The starting design is a 78-residue minibinder that lays two helices against a phage tail assembly protein from Romboutsia.

Target sequence: MNENKEVIEIEVIEHPNRLKLTKPIMIDGEEKKYIDYNTDNLTGGSIEKAIQSLQQRQMVVITPELDTPFHAHLFAIASGLDYTDIQRLSMKDYVAATGIIRDFFID

Starting binder sequence: SRLAKLKALFARNQVIFAEISPMLAEYTALVERVGYGDKKLVAEWELAQRMHGQSKKNLDLVEVLYYAEKRRVARANN

Predicted complex (target, then binder):
């Protein structure tokens, strides 16, 4: 999105970095109908943590721009959630969450 | 452009998959010949299997993304 300023002005009051869930999930005893995330908080350290977590789960990263489980770990970091919370999302919401991270790498 | 980046990713992942596939075949042949008792070899073979699986998933994904973006750009130009 090359026109971030105008979109951000409308969404800033209402949390513009917000994924609305099609199927709410329970996290720490609270029903979550949306997940707020901030990709600006992702750092090189975030990448290292995500790779380390994948390796501990015996998963590999081949192409950082495409590896969906890697993107799920980064979304968890960007939203302040656990990877297992992201795994519990409906398929549609999981695809949306990992797609946000994938677009961050590609765009 | 997004289309140019997806094209490059598609080409790169075709190469990655083409390189991993014979590596897995070599480990498979070796395990079949040596047997499953060599734990280090079996671990290397299992790693090659995971690399192959992830590289296939990535190639399938980028193909879908590339051709979808190609169609989107074509419609926007008409």
């Amino acid at each position: 999105m090359n026109e971030n300023k105008e979109v951000i002005e409308i969404e800033v009051i209402e949390h513009p970095n917000r994924l609305k869930l099609t199927k709410p999930i329970m996290i720490d005893g609270e029903e979550k109908k949306y997940i707020d995330y901030n990709t600006d908080n992702l750092t090189g350290g975030s990448i290292e943590k995500a790779i380390q977590s994948l390796q501990q789960r015996q998963m590999v990263v081949i192409t950082p721009e495409l590896d969906t489980p890697f993107h799920a770990h980064l979304f968890a970091i960007a939203s302040g959630l656990d990877y297992t919370d992201i795994q519990r999302l409906s398929m549609k919401d999981y695809v949306a969450a990992t797609g946000i991270i994938r677009d961050f790498f590609i765009d | 452009s997004r289309l140019a980046k997806l094209k490059a990713l598609f080409a790169r992942n075709q190469v990655i998959f083409a390189e991993i596939s014979p590596m897995l075949a070599e480990y498979t042949a070796l395990v079949e010949r040596v047997g499953y008792g060599d734990k280090k070899l079996v671990a290397e073979w299992e790693l090659a299997q995971r690399m192959h699986g992830q590289s296939k998933k990535n190639l399938d994904l980028v193909e879908v993304l590339y051709y979808a973006e190609k169609r989107r750009v074509a419609r926007a130009n008409n």

The site comprises a target loop, running from Gln58 to Asp67, and the target's C-terminal end. On the binder's first helix, Arg2 forms salt bridges with target Asp103 and Asp107, and joins Lys5, Leu6 and Leu9 around target Ile106. On its second helix, Met51 and Gln54 cover target Val60 and Ile62, while Asn58, Leu61 and Val62 gather around target Leu66. These structures and the binding effects that follow, however plausible, are computed rather than measured.

The first candidate carries Arg12Ala, Asn13Tyr and Gln54Glu, which leave the binder's predicted hold on the target far looser. Binder Arg12 has no steady partner at this stage, but Asn13 hydrogen-bonds to target Thr63 and Gln54 lies against target Asp67. The variant cannot be placed reliably, so I can only suspect that a glutamate beside that aspartate, or a bulky ring against the loop, is responsible.

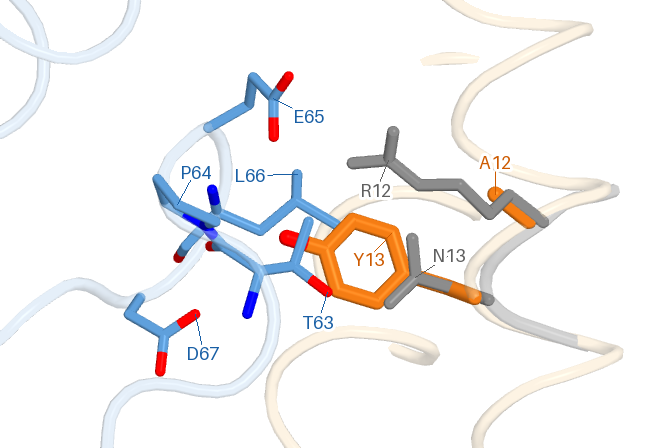
Asn13Tyr and Arg12Ala are laid onto the earlier pose near target Thr63 and Glu65, with old side chains gray, new ones orange and target residues blue. Here and below, any dashes link polar atoms that lie close in one sampled model; some don't hold up in repeat predictions, and the text doesn't count them.

Should Lys5Arg, Ala11Glu and Ala48Val be made, recognition of the target is expected to continue about unaltered. Binder Arg5 keeps the lysine's hydrogen bond to the backbone of target Ile106, though it gives up the packing there and the bond to the Asp107 backbone. The other replacements make no steady target contact. The start remains the working design.

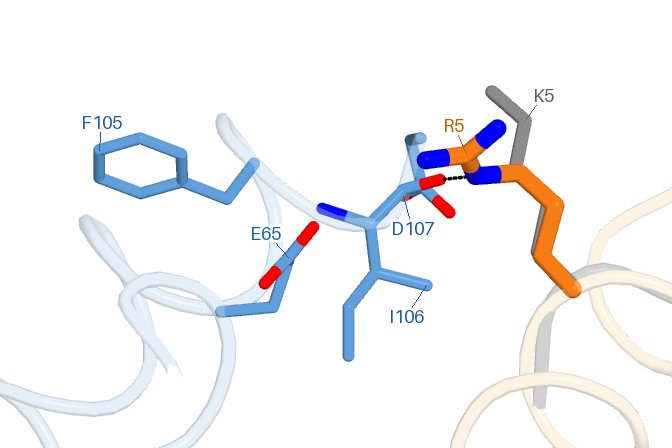
Lys5Arg is shown beside target Phe105, Ile106 and Asp107.

The Ile16Thr and Leu61Val variant loses much of its predicted affinity. Binder Leu61 rests against target Leu66, which the shorter valine scarcely reaches, and position 16 only grazes the loop before and after. Binder Lys5 and Leu9 also lose their packing against target Ile106. Thinner hydrophobic cover is a likely cause, though I cannot divide it between the replacements.

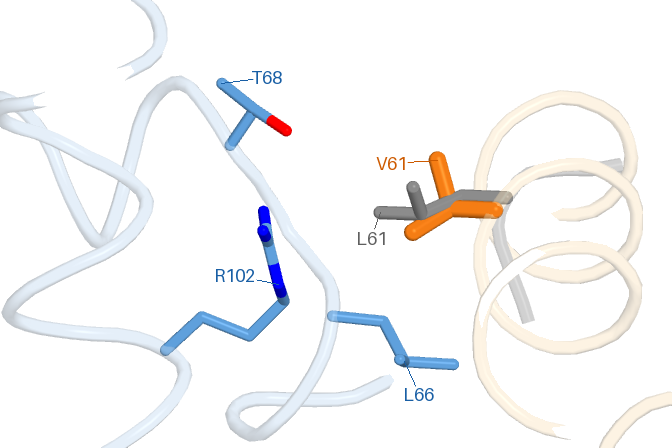
Leu61Val is shown with target Leu66, Thr68 and Arg102.

Ser55Val with Val62Tyr leaves the modelled hold far looser. In the working design, binder Ser55 just brushes target Ile62 and Val62 sits against target Leu66. No dependable arrangement emerges for this candidate; perhaps a tyrosine ring is too large for the space the valine fills.

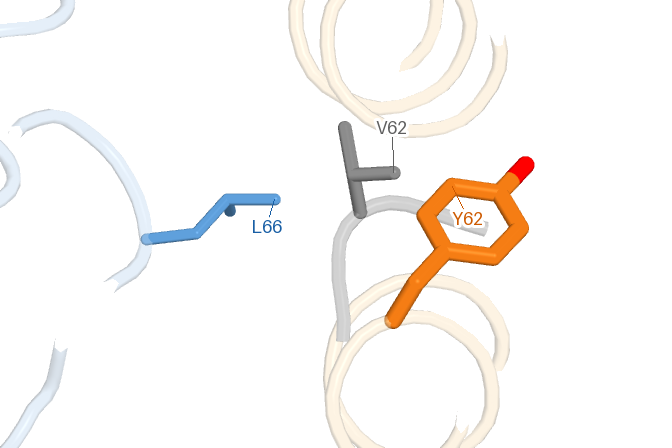
Val62Tyr is shown next to target Leu66.

With Leu6Phe and Asn13Ser, recognition is predicted to improve. Binder Phe6 lies on target Ile106 as the leucine did, possibly offering it a broader nonpolar face. Binder Ser13 gives up the hydrogen bond to target Thr63 and only skims Leu66. Binder Lys5 also loses its bond to target Asp107, and Leu9 its contact with target Ile106, so the contacts do not readily explain the gain. Both replacements enter the working design.

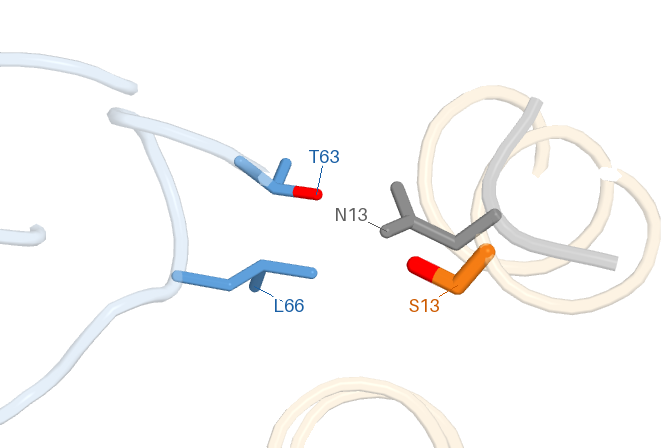
Asn13Ser is shown with target Thr63 and Leu66.

The variant adding Lys5Arg, Gln54Arg and Asn58Asp gains predicted affinity. Binder Arg54 keeps the glutamine's contacts with target Val60, Ile62 and Asp67 and adds a salt bridge to that aspartate. Arginine suits such a spot, with a long aliphatic stem for the hydrophobic residues and a charged tip for the acid. Binder Asp58 stays on target Leu66 but drops the hydrogen bond to Asp67, while binder Arg5 touches target Ile106 without bonding to its backbone. Elsewhere, binder Leu61 settles onto target Leu66 and Met51 leaves target Ile62. The salt bridge is an attractive explanation, although it is not isolated here. All three replacements are carried forward.

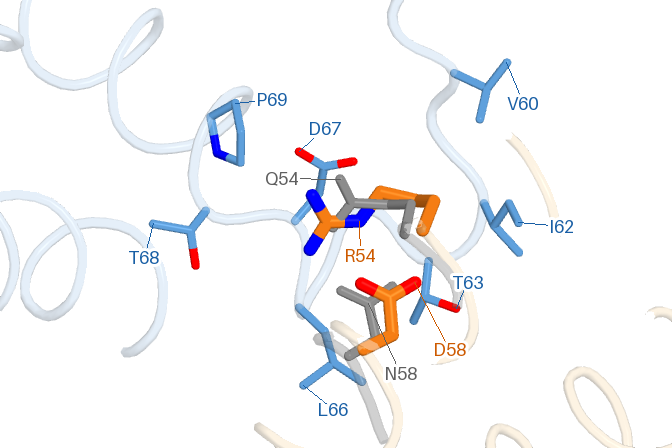
Gln54Arg and Asn58Asp are shown with target Val60, Ile62, Leu66 and Asp67.

Arg2Ala, Phe6Glu and Val62Ala leave the computed hold far looser than in this new working design. Binder Ala2 cannot make the salt bridges to target Asp103 and Asp107, and Glu6 loses the ring's contact with target Ile106. Binder Ala62 still reaches target Leu66, though Arg50 slips off target Val60. I infer that the target's acidic end is poorly served by removing a positive charge and putting an acid in place of a hydrophobe.

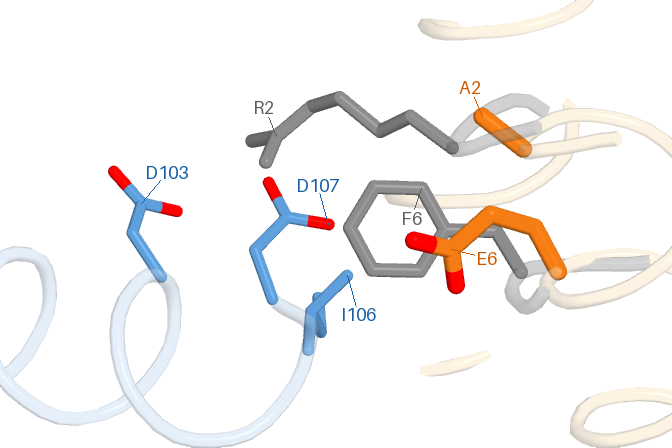
Arg2Ala and Phe6Glu are shown with target Asp103, Ile106 and Asp107.

Should Ala29Glu and Asp58Asn be made, recognition is expected to deteriorate. Binder position 29 makes no steady contact either way. The restored Asn58 hydrogen-bonds to target Asp67 again, but binder Arg54 loses its salt bridge there and Leu61 comes off target Leu66. New contacts, from binder Met51 to target Ile62 and Arg54 to target Pro69, apparently do not compensate. The asparagine may compete with the arginine for the same carboxylate.

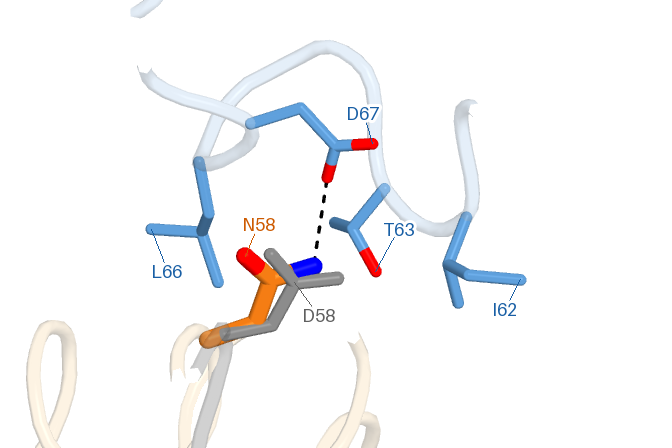
Asp58Asn is shown with target Leu66 and Asp67.

The Arg54Tyr, Leu61Phe and Leu65Trp variant suffers a large loss of predicted affinity. The binder residues replaced serve target Asp67, Leu66 and Arg102, respectively. With no trustworthy model of the new complex, crowding by the aromatic rings and loss of the salt bridge remain conjectures.

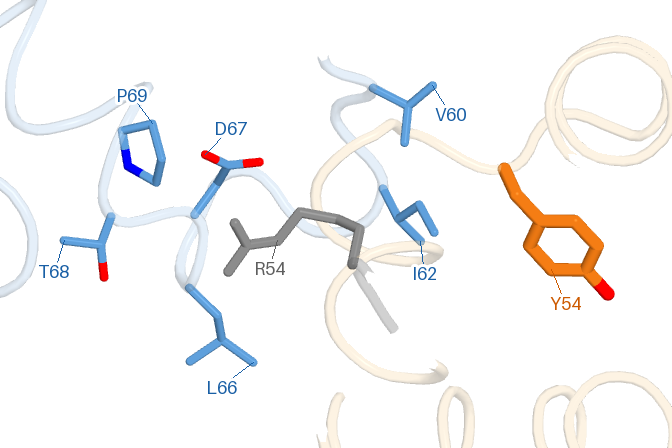
Arg54Tyr is laid onto the earlier pose near target Val60, Ile62 and Asp67.

Arg12His, Arg50Tyr and Arg54Met leave the predicted hold much looser. In the working design, binder Arg12 now forms a salt bridge with target Glu65, whereas histidine merely grazes target Thr63. Binder Tyr50 lies against target Met59 and Val60 but lacks the arginine's hydrogen bond to the Gln58 backbone. Binder Met54 touches target Ile62 and Pro69 and cannot pair with Asp67. Nonpolar contact seems a poor substitute for these polar links.

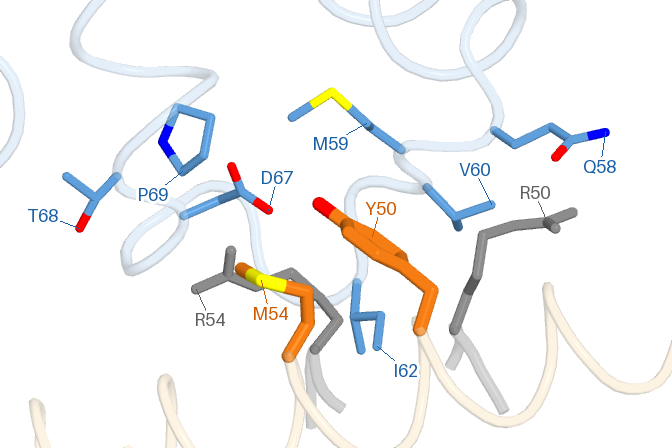
Arg54Met and Arg50Tyr are shown with target Gln58, Val60, Ile62 and Asp67.

If Arg12Leu, Arg54Ser and Leu65Arg are made, modelled recognition deteriorates sharply. They remove the binder arginines that pair with target Glu65 and Asp67, and put a positive charge where leucine meets target Arg102. Any of these could hurt, but the placement is too uncertain to read new contacts.

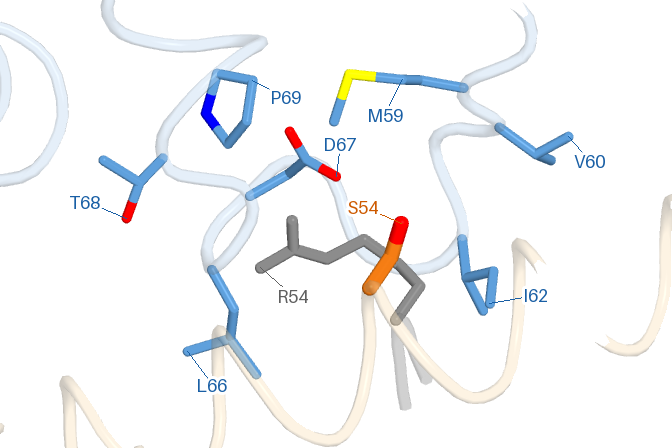
Arg54Ser is shown with target Val60, Ile62 and Asp67.

The Arg12Lys, Arg54Asn and Asp58Thr variant is predicted to lose a great deal of affinity. Binder Lys12 retains the charge that faces target Glu65, but Asn54 is short and neutral where arginine reaches target Asp67, and Thr58 brings a branched side chain to the position beside target Leu66. The model finds no convincing fit, so the cause stays open.

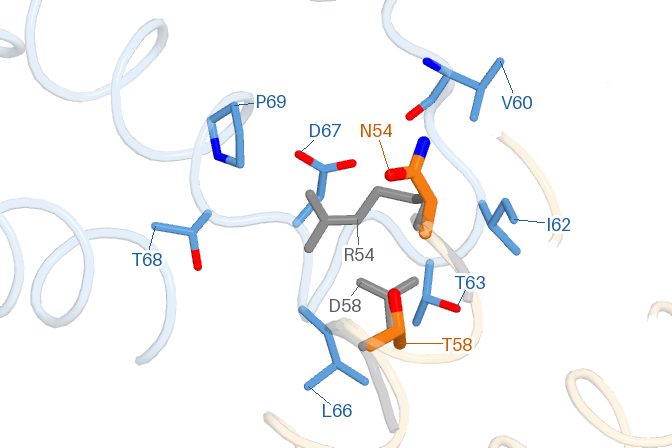
Arg54Asn and Asp58Thr are laid onto the earlier pose near target Ile62, Leu66 and Asp67.

Arg5Tyr with Ile20Val leaves the computed hold looser. Binder Tyr5 leans on target Ile106 as the arginine does, while Val20 loses a faint contact with target Ile62. Binder Arg2 also loses its salt bridge to target Asp107, which suggests a weaker electrostatic match at that end.

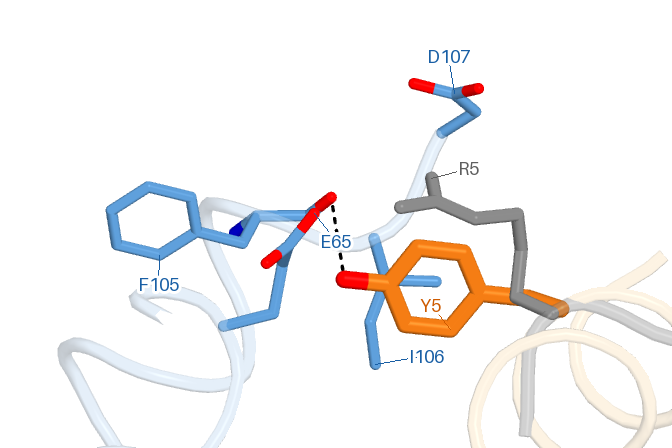
Arg5Tyr is shown beside target Phe105, Ile106 and Asp107.

Should Arg2Glu, Arg5Lys and Arg54Gly be made, recognition is predicted to deteriorate greatly. Binder Glu2 trades salt bridges for a like charge near target Asp107, and Gly54 retains only a trace of contact with target Ile62. Binder Lys5 bonds to the backbone of target Ile106, and Asp58 picks up hydrogen bonds to target Thr63, but the charge reversal and the missing side chain probably outweigh these additions.

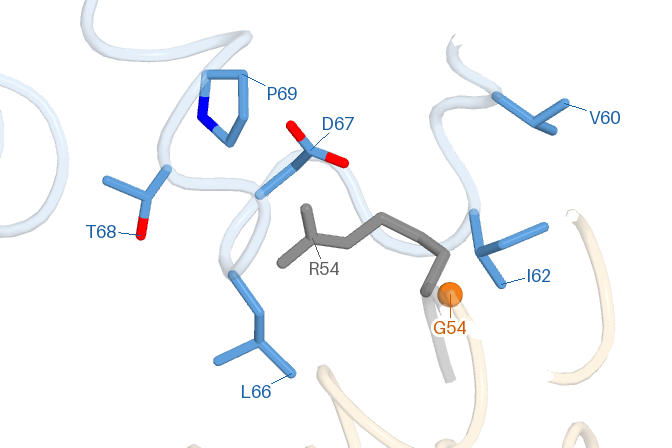
Arg54Gly is shown with target Val60, Ile62 and Asp67.

The Arg54Val and Val62Met variant loses modelled affinity by a wide margin. Valine has neither the reach nor the charge that binder Arg54 brings to target Asp67, and methionine lengthens the side chain facing target Leu66. That is reasoning from chemistry alone, since the candidate has no reliable bound structure.

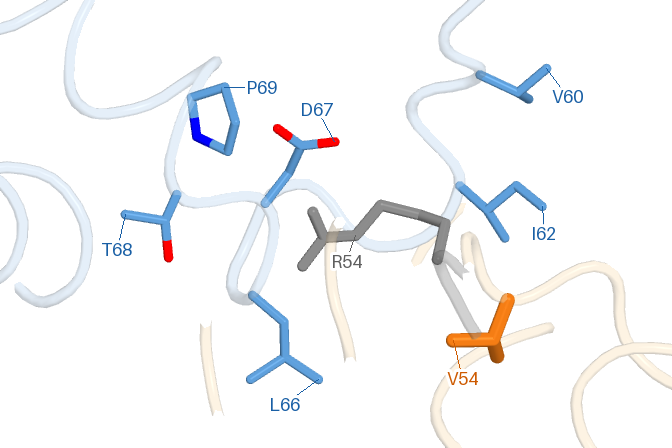
Arg54Val is shown with target Val60, Ile62 and Asp67.

Leu47Ile and Asp58Glu leave the expected hold far looser. Binder position 47 loses only a glancing contact with target Val60. Binder Glu58 stays on target Leu66 and gains hydrogen bonds to Thr63, but its longer side chain brings negative charge close to target Asp67. Binder Arg54 loses its packing against target Val60 and Asp67, and Arg50 also leaves that valine. Repulsion and disturbed neighbours plausibly cost more than the new bonds return.

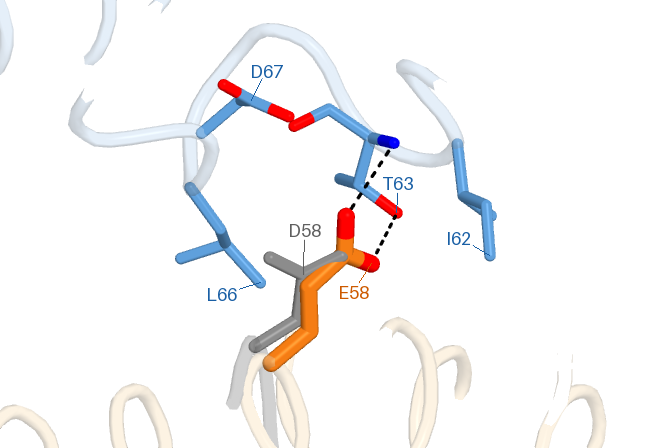
Asp58Glu is shown with target Thr63, Leu66 and Asp67.

With Phe6Trp and Val62Phe, predicted recognition deteriorates severely. Both enlarge binder side chains already in contact with the target, at Ile106 and Leu66 respectively. The complex cannot be modelled with confidence, so overpacking is only a guess, though it agrees with the earlier tyrosine at binder position 62.

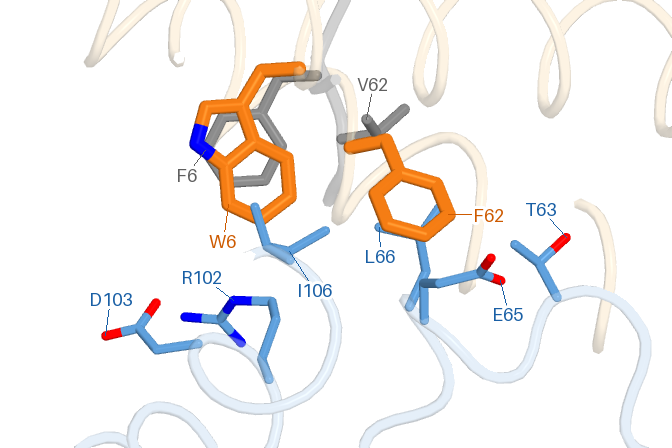
Val62Phe and Phe6Trp are laid onto the earlier pose near target Leu66 and Ile106.

The best design overall therefore carries Lys5Arg, Leu6Phe, Asn13Ser, Gln54Arg and Asn58Asp. It is predicted to bind far better than the start, and its interface is modelled with confidence.

Final binder sequence: SRLARFKALFARSQVIFAEISPMLAEYTALVERVGYGDKKLVAEWELAQRMHGRSKKDLDLVEVLYYAEKRRVARANN

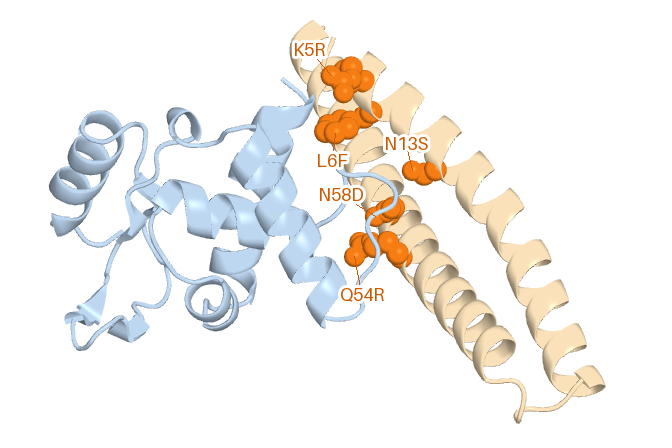
The whole final complex is shown with the target pale blue, the binder pale orange and the side chains that differ from the start as orange spheres.

The predictions favor a binder that covers this target's hydrophobic side chains and meets the neighbouring acids with arginine. Binder Arg2 pairs with target Asp103 and Asp107, Arg12 with target Glu65, and Arg54 with target Asp67, while Arg50 bonds to the backbone of target Gln58. Nonpolar cover comes from binder Phe6 and Arg5 on target Ile106, from Ile16, Met51 and the stem of Arg54 across target Val60 and Ile62, and from Leu61 and Val62 on target Leu66. Binder position 5 appears to accept lysine or arginine, position 13 can be small, and position 58 does best in the designs with aspartate.

They disfavor removing the salt-bridging arginines, placing glutamate at binder positions 2, 6, 54 or 58, and either shrinking or enlarging the aliphatic residues at 61 and 62. Because every candidate combines replacements, these preferences are inferences, the most consistent being for a long, positively charged side chain at binder position 54.